Mutating a minibinder against a VapC family toxin

The target is a type II toxin-antitoxin system VapC family toxin from unclassified Theionarchaea, possibly just one domain of it: MNLVLDSSVIAKLFIDEKDSDKATELLEKSSTKDIKLIASTLVFYEVGNTILKHLREKDKDGTEYMDQLFFLNIEYSSLDKALAGEAIRTARINDITYYDAVHITLSQRHKSAFVTEDKELLRKFKNAIPMKDALERIEKEPKTTNLRSL

The starting binder has 93 residues: SEDKYEIGFGLLAKAYKRRIERAKEELEEVKELLEELEESGSDDEETKKLKKLYRKEIKALKKYIKRLERRYKAIKKLVEKEEEEEEEEERRR

A model of the two together, with the target as the first chain:
């Protein structure tokens, strides 16, 4: 089973806010199941900007946060010409930002649920689900004998 | 402050600790399965293949756990560094 993660879900691994425990649970529980966590490389920019906003008052170096973001067991997928074209069309038709459309389009390419807490995206796209529903799907997945190669 | 730090490595450290615990539990389960086969005394080809499979899985799980433990140790150092920086900042106010 594939799950494409919203940047706000990944950001909750570093920023203690509402439902951050669900984000850590997603990372933990997917590791023993036949589950592939996927995200757009756009996440690096979106999460990087979110981290920067939280570091500004603390006068801290954020390099280690970016390092750990790269070390997550997530398959990061780069934008390509076809995905970009699909994303701009999706954004226009559904009246959403181009950034949101990139994540949605990636999830559709992978025939995957898109894991988000964004209420507008949850309403507009039937493959968009909240973390609670993603965790329920993970619980129903059987364990895999090849999980050890992670 | 009663509020925890908004940004930090604590959540990631927790996730890795739980992954290690889960992997160690799986390792013990596979070890028990292998021990049962060895105690059975069976020597047919199917039993030999299954013993080899479990030994391979045990080796892979041990390597995976060692990798997770190295990552966890590195992340814990980041948590400790943040705690020291926060204490220093509070003294400077």
């Amino acid at each position: 089973m594939n799950l494409v993660l919203d940047s706000s879900v990944i950001a909750k691994l570093f920023i203690d806010e509402k439902d951050s425990d669900k984000a850590t649970e997603l990372l933990e529980k997917s590791s023993t199941k036949d589950i592939k966590l996927i995200a757009s490389t756009l996440v690096f920019y979106e999460v990087g900007n979110t981290i920067l906003k939280h570091l500004r008052e603390k006068d801290k170096d954020g390099t280690e946060y970016m390092d750990q973001l790269f070390f997550l067991n997530i398959e990061y997928s780069s934008l390509d010409k076809a995905l970009a074209g699909e994303a701009i069309r999706t954004a226009r038709i559904n009246d959403i930002t181009y950034y949101d459309a990139v994540h949605i389009t990636l999830s559709q390419r992978h025939k995957s649920a898109f894991v988000t807490e964004d209420k507008e995206l949850l309403r507009k796209f039937k493959n968009a689900i909240p973390m609670k529903d993603a965790l329920e799907r993970i619980e129903k997945e059987p364990k895999t004998t090849n999980l050890r190669s992670l | 402050s009663e509020d925890k730090y908004e940004i930090g490595f604590g959540l990631l450290a927790k996730a890795y600790k739980r992954r290690i615990e889960r992997a160690k539990e799986e390792l013990e389960e596979v070890k028990e399965l292998l021990e049962e086969l060895e105690e059975s005394g069976s020597d047919d080809e199917e039993t030999k293949k299954l013993k080899k499979l479990y030994r391979k899985e045990i080796k892979a799980l041990k390597k995976y756990i060692k990798r997770l433990e190295r990552r966890y140790k590195a992340i814990k150092k980041l948590v400790e560094k943040e705690e020291e920086e926060e204490e220093e900042e509070e003294r400077r106010r």

The binder's loop residues Ile7, Gly8 and Phe9 lie against the target around Phe14 and Tyr65. Its second helix runs along target Thr24, Glu28 and Ser31, while its third reaches both the target's C-terminal tail and the area around Glu64. All structures and mutation effects here are inferred from computational predictions, not measured. Each variant is compared with its parent, the best design up to that point.

The first variant is L11D+E29W, both in the second helix. Binder Leu11 rests against target Leu13, Asp16, Ser20 and Thr24, while Glu29 only grazes target Lys143. The predicted effect is negative, and the parent stays. The variant has no reliable placement on the target. A carboxylate beside target Asp16 could be repelled, though the tryptophan may also contribute.

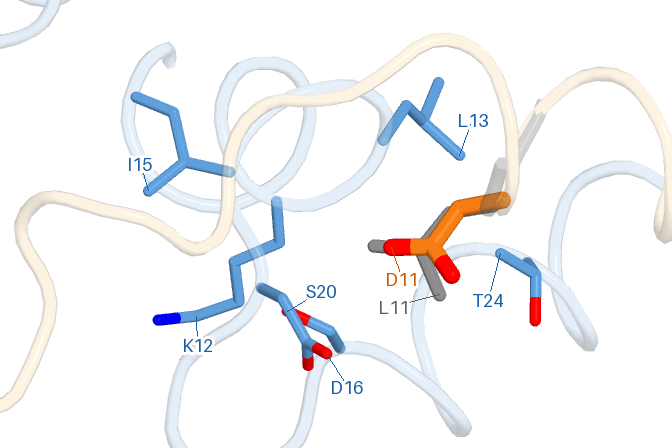
L11D overlaid on the parent's pose near target Leu13, Asp16 and Thr24, with the old side chain gray, the new one orange and target residues blue. Here and below, any dashes link polar atoms that lie close in one sampled model; some don't hold up in repeat predictions, and the text doesn't count them.

L11Y+L12S+E29K changes the same positions plus binder Leu12, which touches target Gln68. This variant is predicted to bind more weakly and is dropped. Its placement is also uncertain. Tyrosine may be too large for position 11, or serine may give up useful packing at 12.

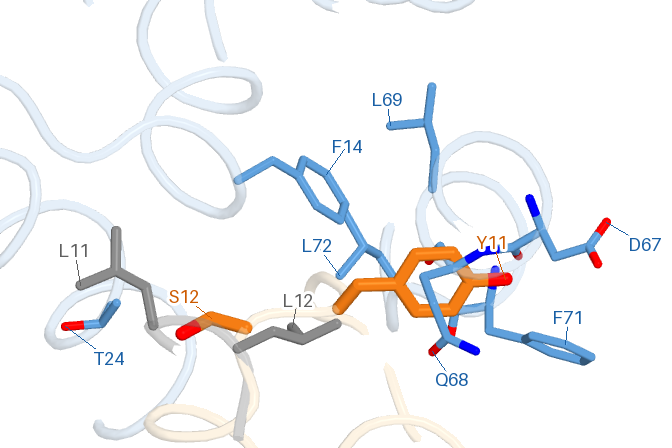
L11Y+L12S overlaid on the parent's pose near target Phe14, Thr24 and Gln68.

Next comes I7V+F9H+E57F. In the binder's loop, Ile7 sits among target Ile15, Ile51, His54, Leu55 and Tyr65, and Phe9 meets target Phe14, Glu64, Tyr65 and Gln68. Glu57, in the third helix, pairs with target Arg148. The modelled interface is about as good as before, so the parent remains. Valine fits the same pocket, His9 keeps only Glu64 and Tyr65, and Phe57 finds target Leu147. Binder Gly8 loses its hydrogen bond to Tyr65, so gains and losses may cancel.

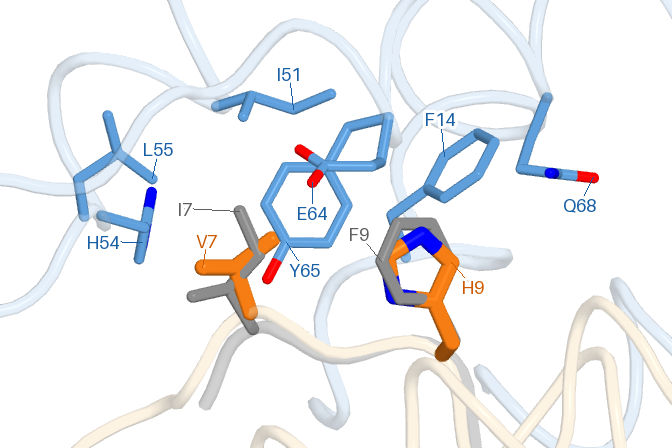
I7V+F9H beside target Phe14, Ile51, His54 and Tyr65.

L11H+E84K replaces the leucine next to target Asp16 and a third-helix glutamate with no steady target contact. The modelled interface improves, and this becomes the parent. His11 still lies against target Leu13, Asp16 and Ser20, and now hydrogen bonds to Asp16 and Thr24. Histidine probably suits this partly polar patch by combining a compact ring with hydrogen bonding. Lys84 has no steady partner, making it the less likely cause.

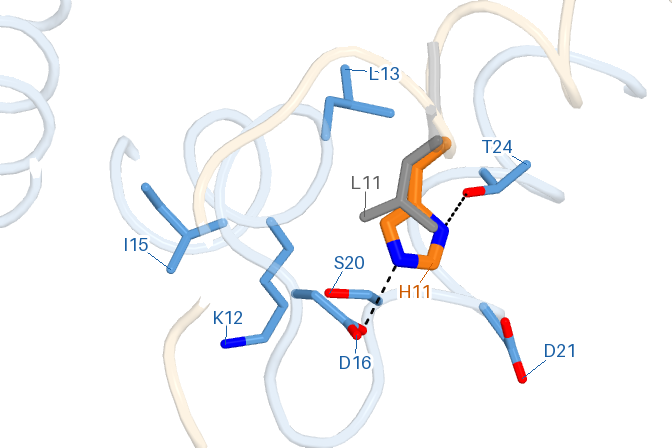
L11H among target Leu13, Asp16, Ser20 and Thr24.

In E6Q+K56N+L78M, binder Glu6 starts with a backbone hydrogen bond to target Asp16, Lys56 has no regular partner, and Leu78 lies against target Glu64 and Gln68. The predicted effect is negative, so none of these is kept. Gln6 and Met78 preserve the old contacts, and Asn56 adds none. Binder Tyr5 slips off target Ile15 while Leu61 gains target Leu147, which does not clearly explain the decline.

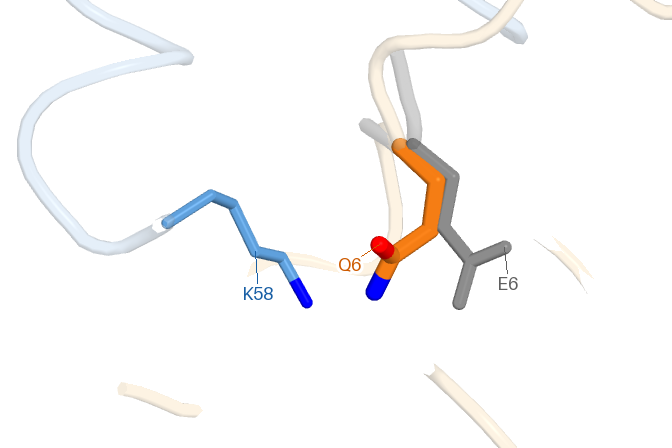
E6Q near target Lys58.

G8D alters the loop glycine whose backbone hydrogen bonds to that of target Phe14. The variant is predicted to bind far more weakly and is discarded. No dependable bound arrangement emerges. Glycine allows close approach and backbone angles that other residues disfavor, so aspartate probably crowds or distorts the loop, while also bringing negative charge near target Asp16.

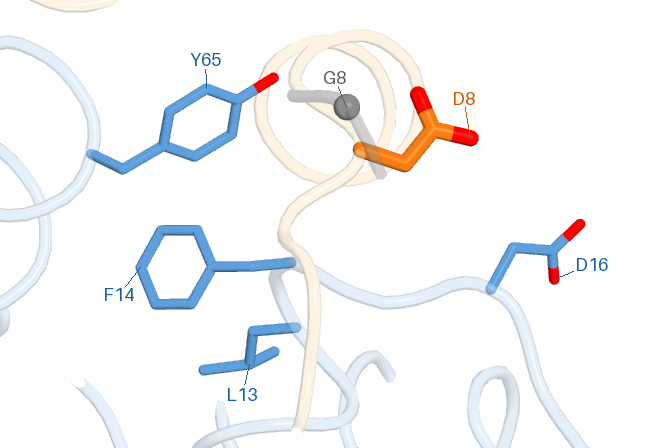
G8D overlaid on the parent's pose near target Phe14, Asp16 and Tyr65.

Y5M+R18M+K81I touches each binder helix. Tyr5 leans on target Ile15, Glu17 and His54, while Arg18 and Lys81 form salt bridges with target Glu28 and Glu64, respectively. The modelled interface deteriorates sharply, and the parent is retained. The variant cannot be placed with confidence. Removing an aromatic ring along with the charge pairs may be too costly, but no single mutation can be blamed.

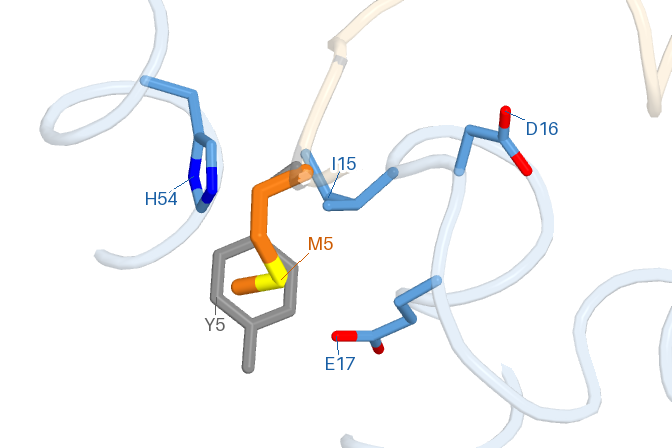
Y5M beside target Ile15, Glu17 and His54.

R19M+E57M+Y64F comes next. Binder Arg19 lies along target Leu27, Glu28 and Ser31, hydrogen bonding to the Leu27 backbone. In this parent, Glu57 contacts target Thr145 and Leu147, and Tyr64 brushes target Ser31. The variant is predicted to bind more tightly, and all three mutations carry forward. Met19 keeps the arginine's packing partners, Met57 meets target Thr144 and Leu147, and Phe64 settles against target Ser31 and Leu150. Nonpolar side chains plausibly match these leucines better, even though some hydrogen bonds disappear, including that from His11 to target Thr24. The credit belongs to the set.

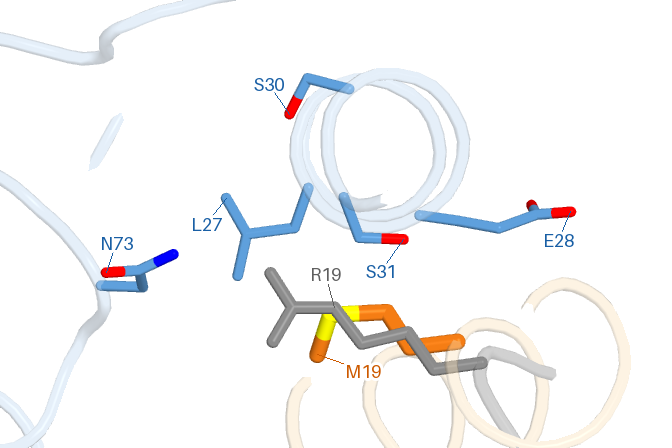
R19M beside target Leu27, Glu28 and Ser31.

With F9Q+L53F+E82K, the residues replaced are Phe9, against target Glu64, Tyr65 and Gln68; Leu53, without a lasting target contact; and Glu82, hydrogen bonded to target Tyr65. The predicted effect is strongly negative, so the parent stands. The new contacts are too uncertain to read. Changing both partners of Tyr65 together may undermine that patch, although Phe53 could also disturb the binder's fold.

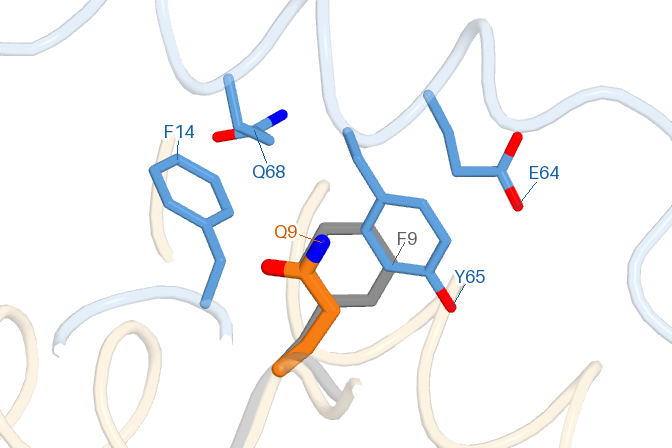
F9Q among target Phe14, Glu64, Tyr65 and Gln68.

M19I+A60M+K81R changes the methionine on target Leu27, Glu28 and Ser31, an alanine just reaching target Leu147, and the lysine paired with target Glu64. The modelled interface deteriorates, and the variant is set aside. Ile19 and Arg81 keep the same partners, and Met60 only skims target Arg148. However, binder Phe64 leaves target Ser31 and Leu78 leaves target Gln68, suggesting that the new shapes shift how the helices sit.

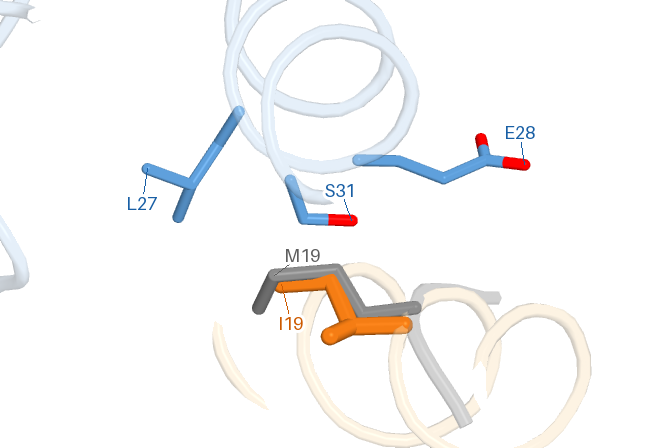
M19I against target Leu27, Glu28 and Ser31.

E26Q+E29Y+A60E faces the target's tail. Binder Glu26 rests on target Lys143, Glu29 forms a salt bridge with it, and Ala60 grazes target Leu147. The predicted effect is neutral, leaving the parent in place. Gln26 touches target Thr32, Tyr29 hardly reaches target Thr145, and Glu60 finds no steady partner. The salt bridge appears dispensable, or its loss is offset.

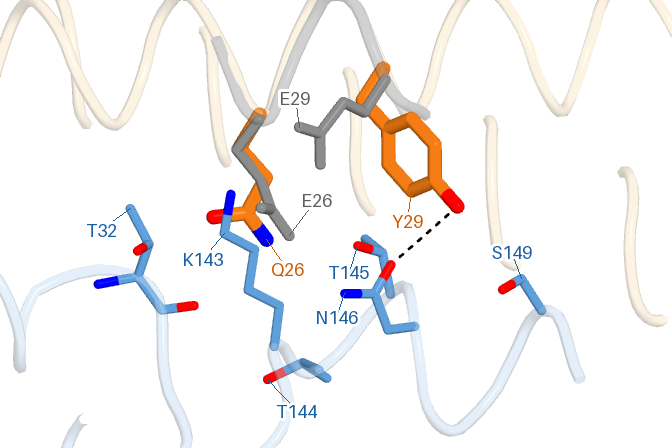
E26Q+E29Y near target Thr32, Lys143 and Thr145.

Y5S removes the first-helix ring lying on target Ile15 and Glu17. Predicted binding is essentially unchanged, and the mutation is not adopted. Ser5 makes only glancing contact with target Ile15, Asp16 and His54. The ring therefore seems to contribute little, which weakens it as an explanation for the Y5M+R18M+K81I result.

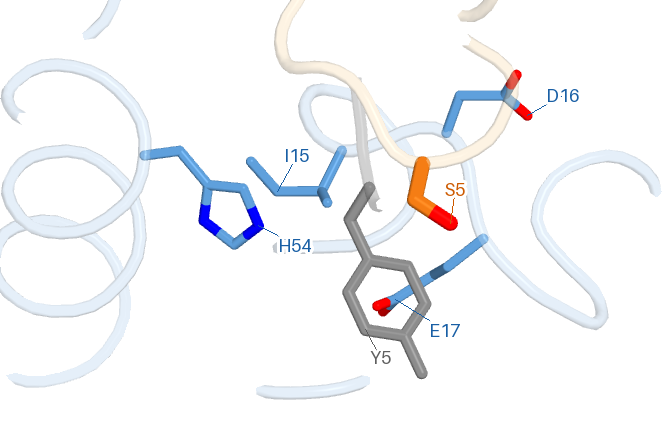
Y5S near target Ile15, Asp16, Glu17 and His54.

R18G+E29D shortens two second-helix residues: Arg18, which lies on target Glu28, and Glu29, which pairs with target Lys143. The modelled interface holds roughly level, and the parent stays. Both replacements nearly lose touch with those partners, while binder Glu6 gains a salt bridge to target Lys58. Neither original contact looks essential, perhaps because exposed charged groups are already well satisfied by water.

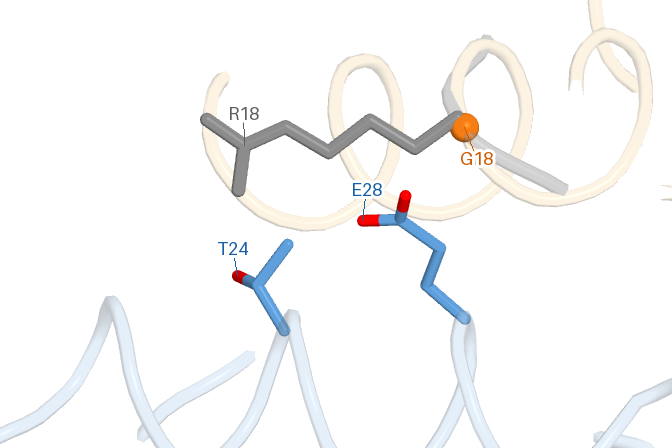
R18G near target Thr24 and Glu28.

E26Y changes only the second-helix glutamate resting on target Lys143. The predicted effect is positive, making this the new parent. Tyr26 lies against both target Thr32 and Lys143 and hydrogen bonds to the backbone of target Thr144. Binder Lys56 and Met57 also gain contacts with target Leu147 and Thr145, respectively. A broad ring with a polar tip probably bridges Thr32 and the tail in a way that glutamate and glutamine do not.

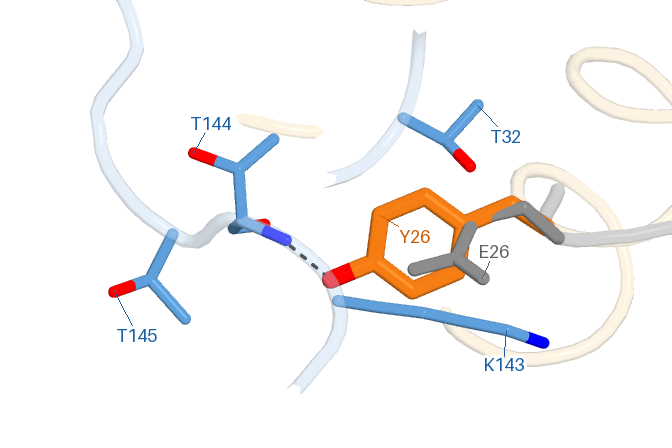
E26Y among target Thr32, Lys143, Thr144 and Thr145.

R18G+K84E removes the arginine on target Glu28 and restores glutamate at binder position 84, where lysine has no steady contact. The variant is predicted to bind about as tightly as the parent and is not kept. Gly18 scarcely reaches Glu28, and binder Arg22 loses contact with target Thr32. Since R18G also appears in an earlier neutral variant, position 84 probably matters little, supporting His11 as the source of the L11H+E84K gain.

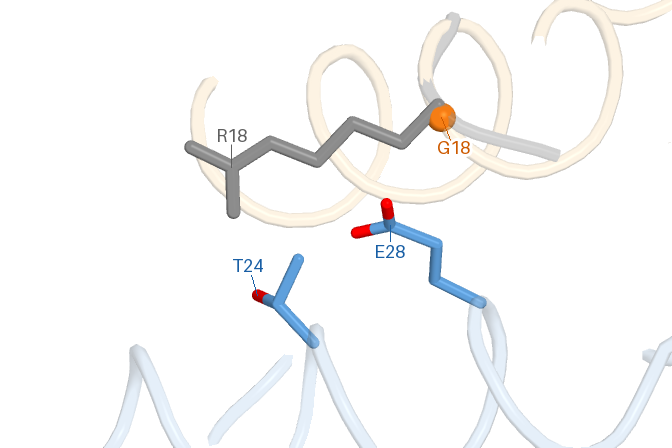
R18G beside target Thr24 and Glu28.

The best design overall carries L11H+R19M+E26Y+E57M+Y64F+E84K. Its interface is modelled with confidence, and it is predicted to bind far more tightly than the starting binder. Its sequence is: SEDKYEIGFGHLAKAYKRMIERAKEYLEEVKELLEELEESGSDDEETKKLKKLYRKMIKALKKFIKRLERRYKAIKKLVEKEEKEEEEEERRR

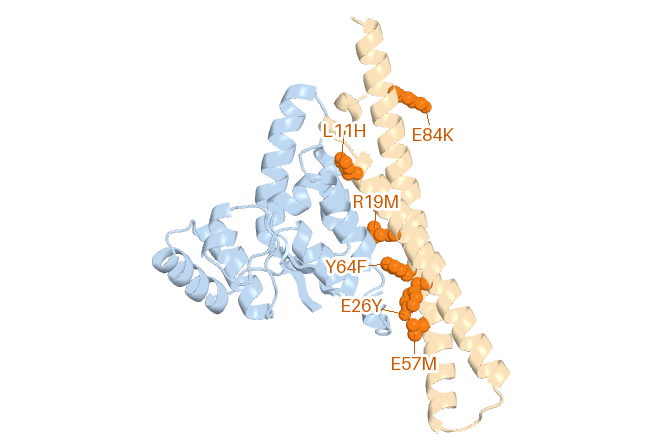
The final complex, with the target pale blue, the binder pale orange and side chains that differ from the start as orange spheres.

For this target, the predictions favor a binder loop with glycine at 8, bonded to the backbone of target Phe14, and a branched hydrophobic residue at 7. A ring at binder position 9 and Glu82 engage target Tyr65, and Lys81 pairs with target Glu64. These seem worth keeping, though they are changed only in combinations. Along the binder's helices, the predictions favor histidine at 11 beside target Asp16, tyrosine at 26 reaching the tail, and the nonpolar set Met19, Met57 and Phe64 against target Leu27, Leu147 and Leu150. Binder positions 5, 18, 29 and 84 tolerate at least some substitutions. The clearest thing to avoid is aspartate at 8. With less certainty, the predictions also argue against aspartate or tyrosine at 11, and against replacing several partners of the target's Glu64 and Tyr65 patch at once.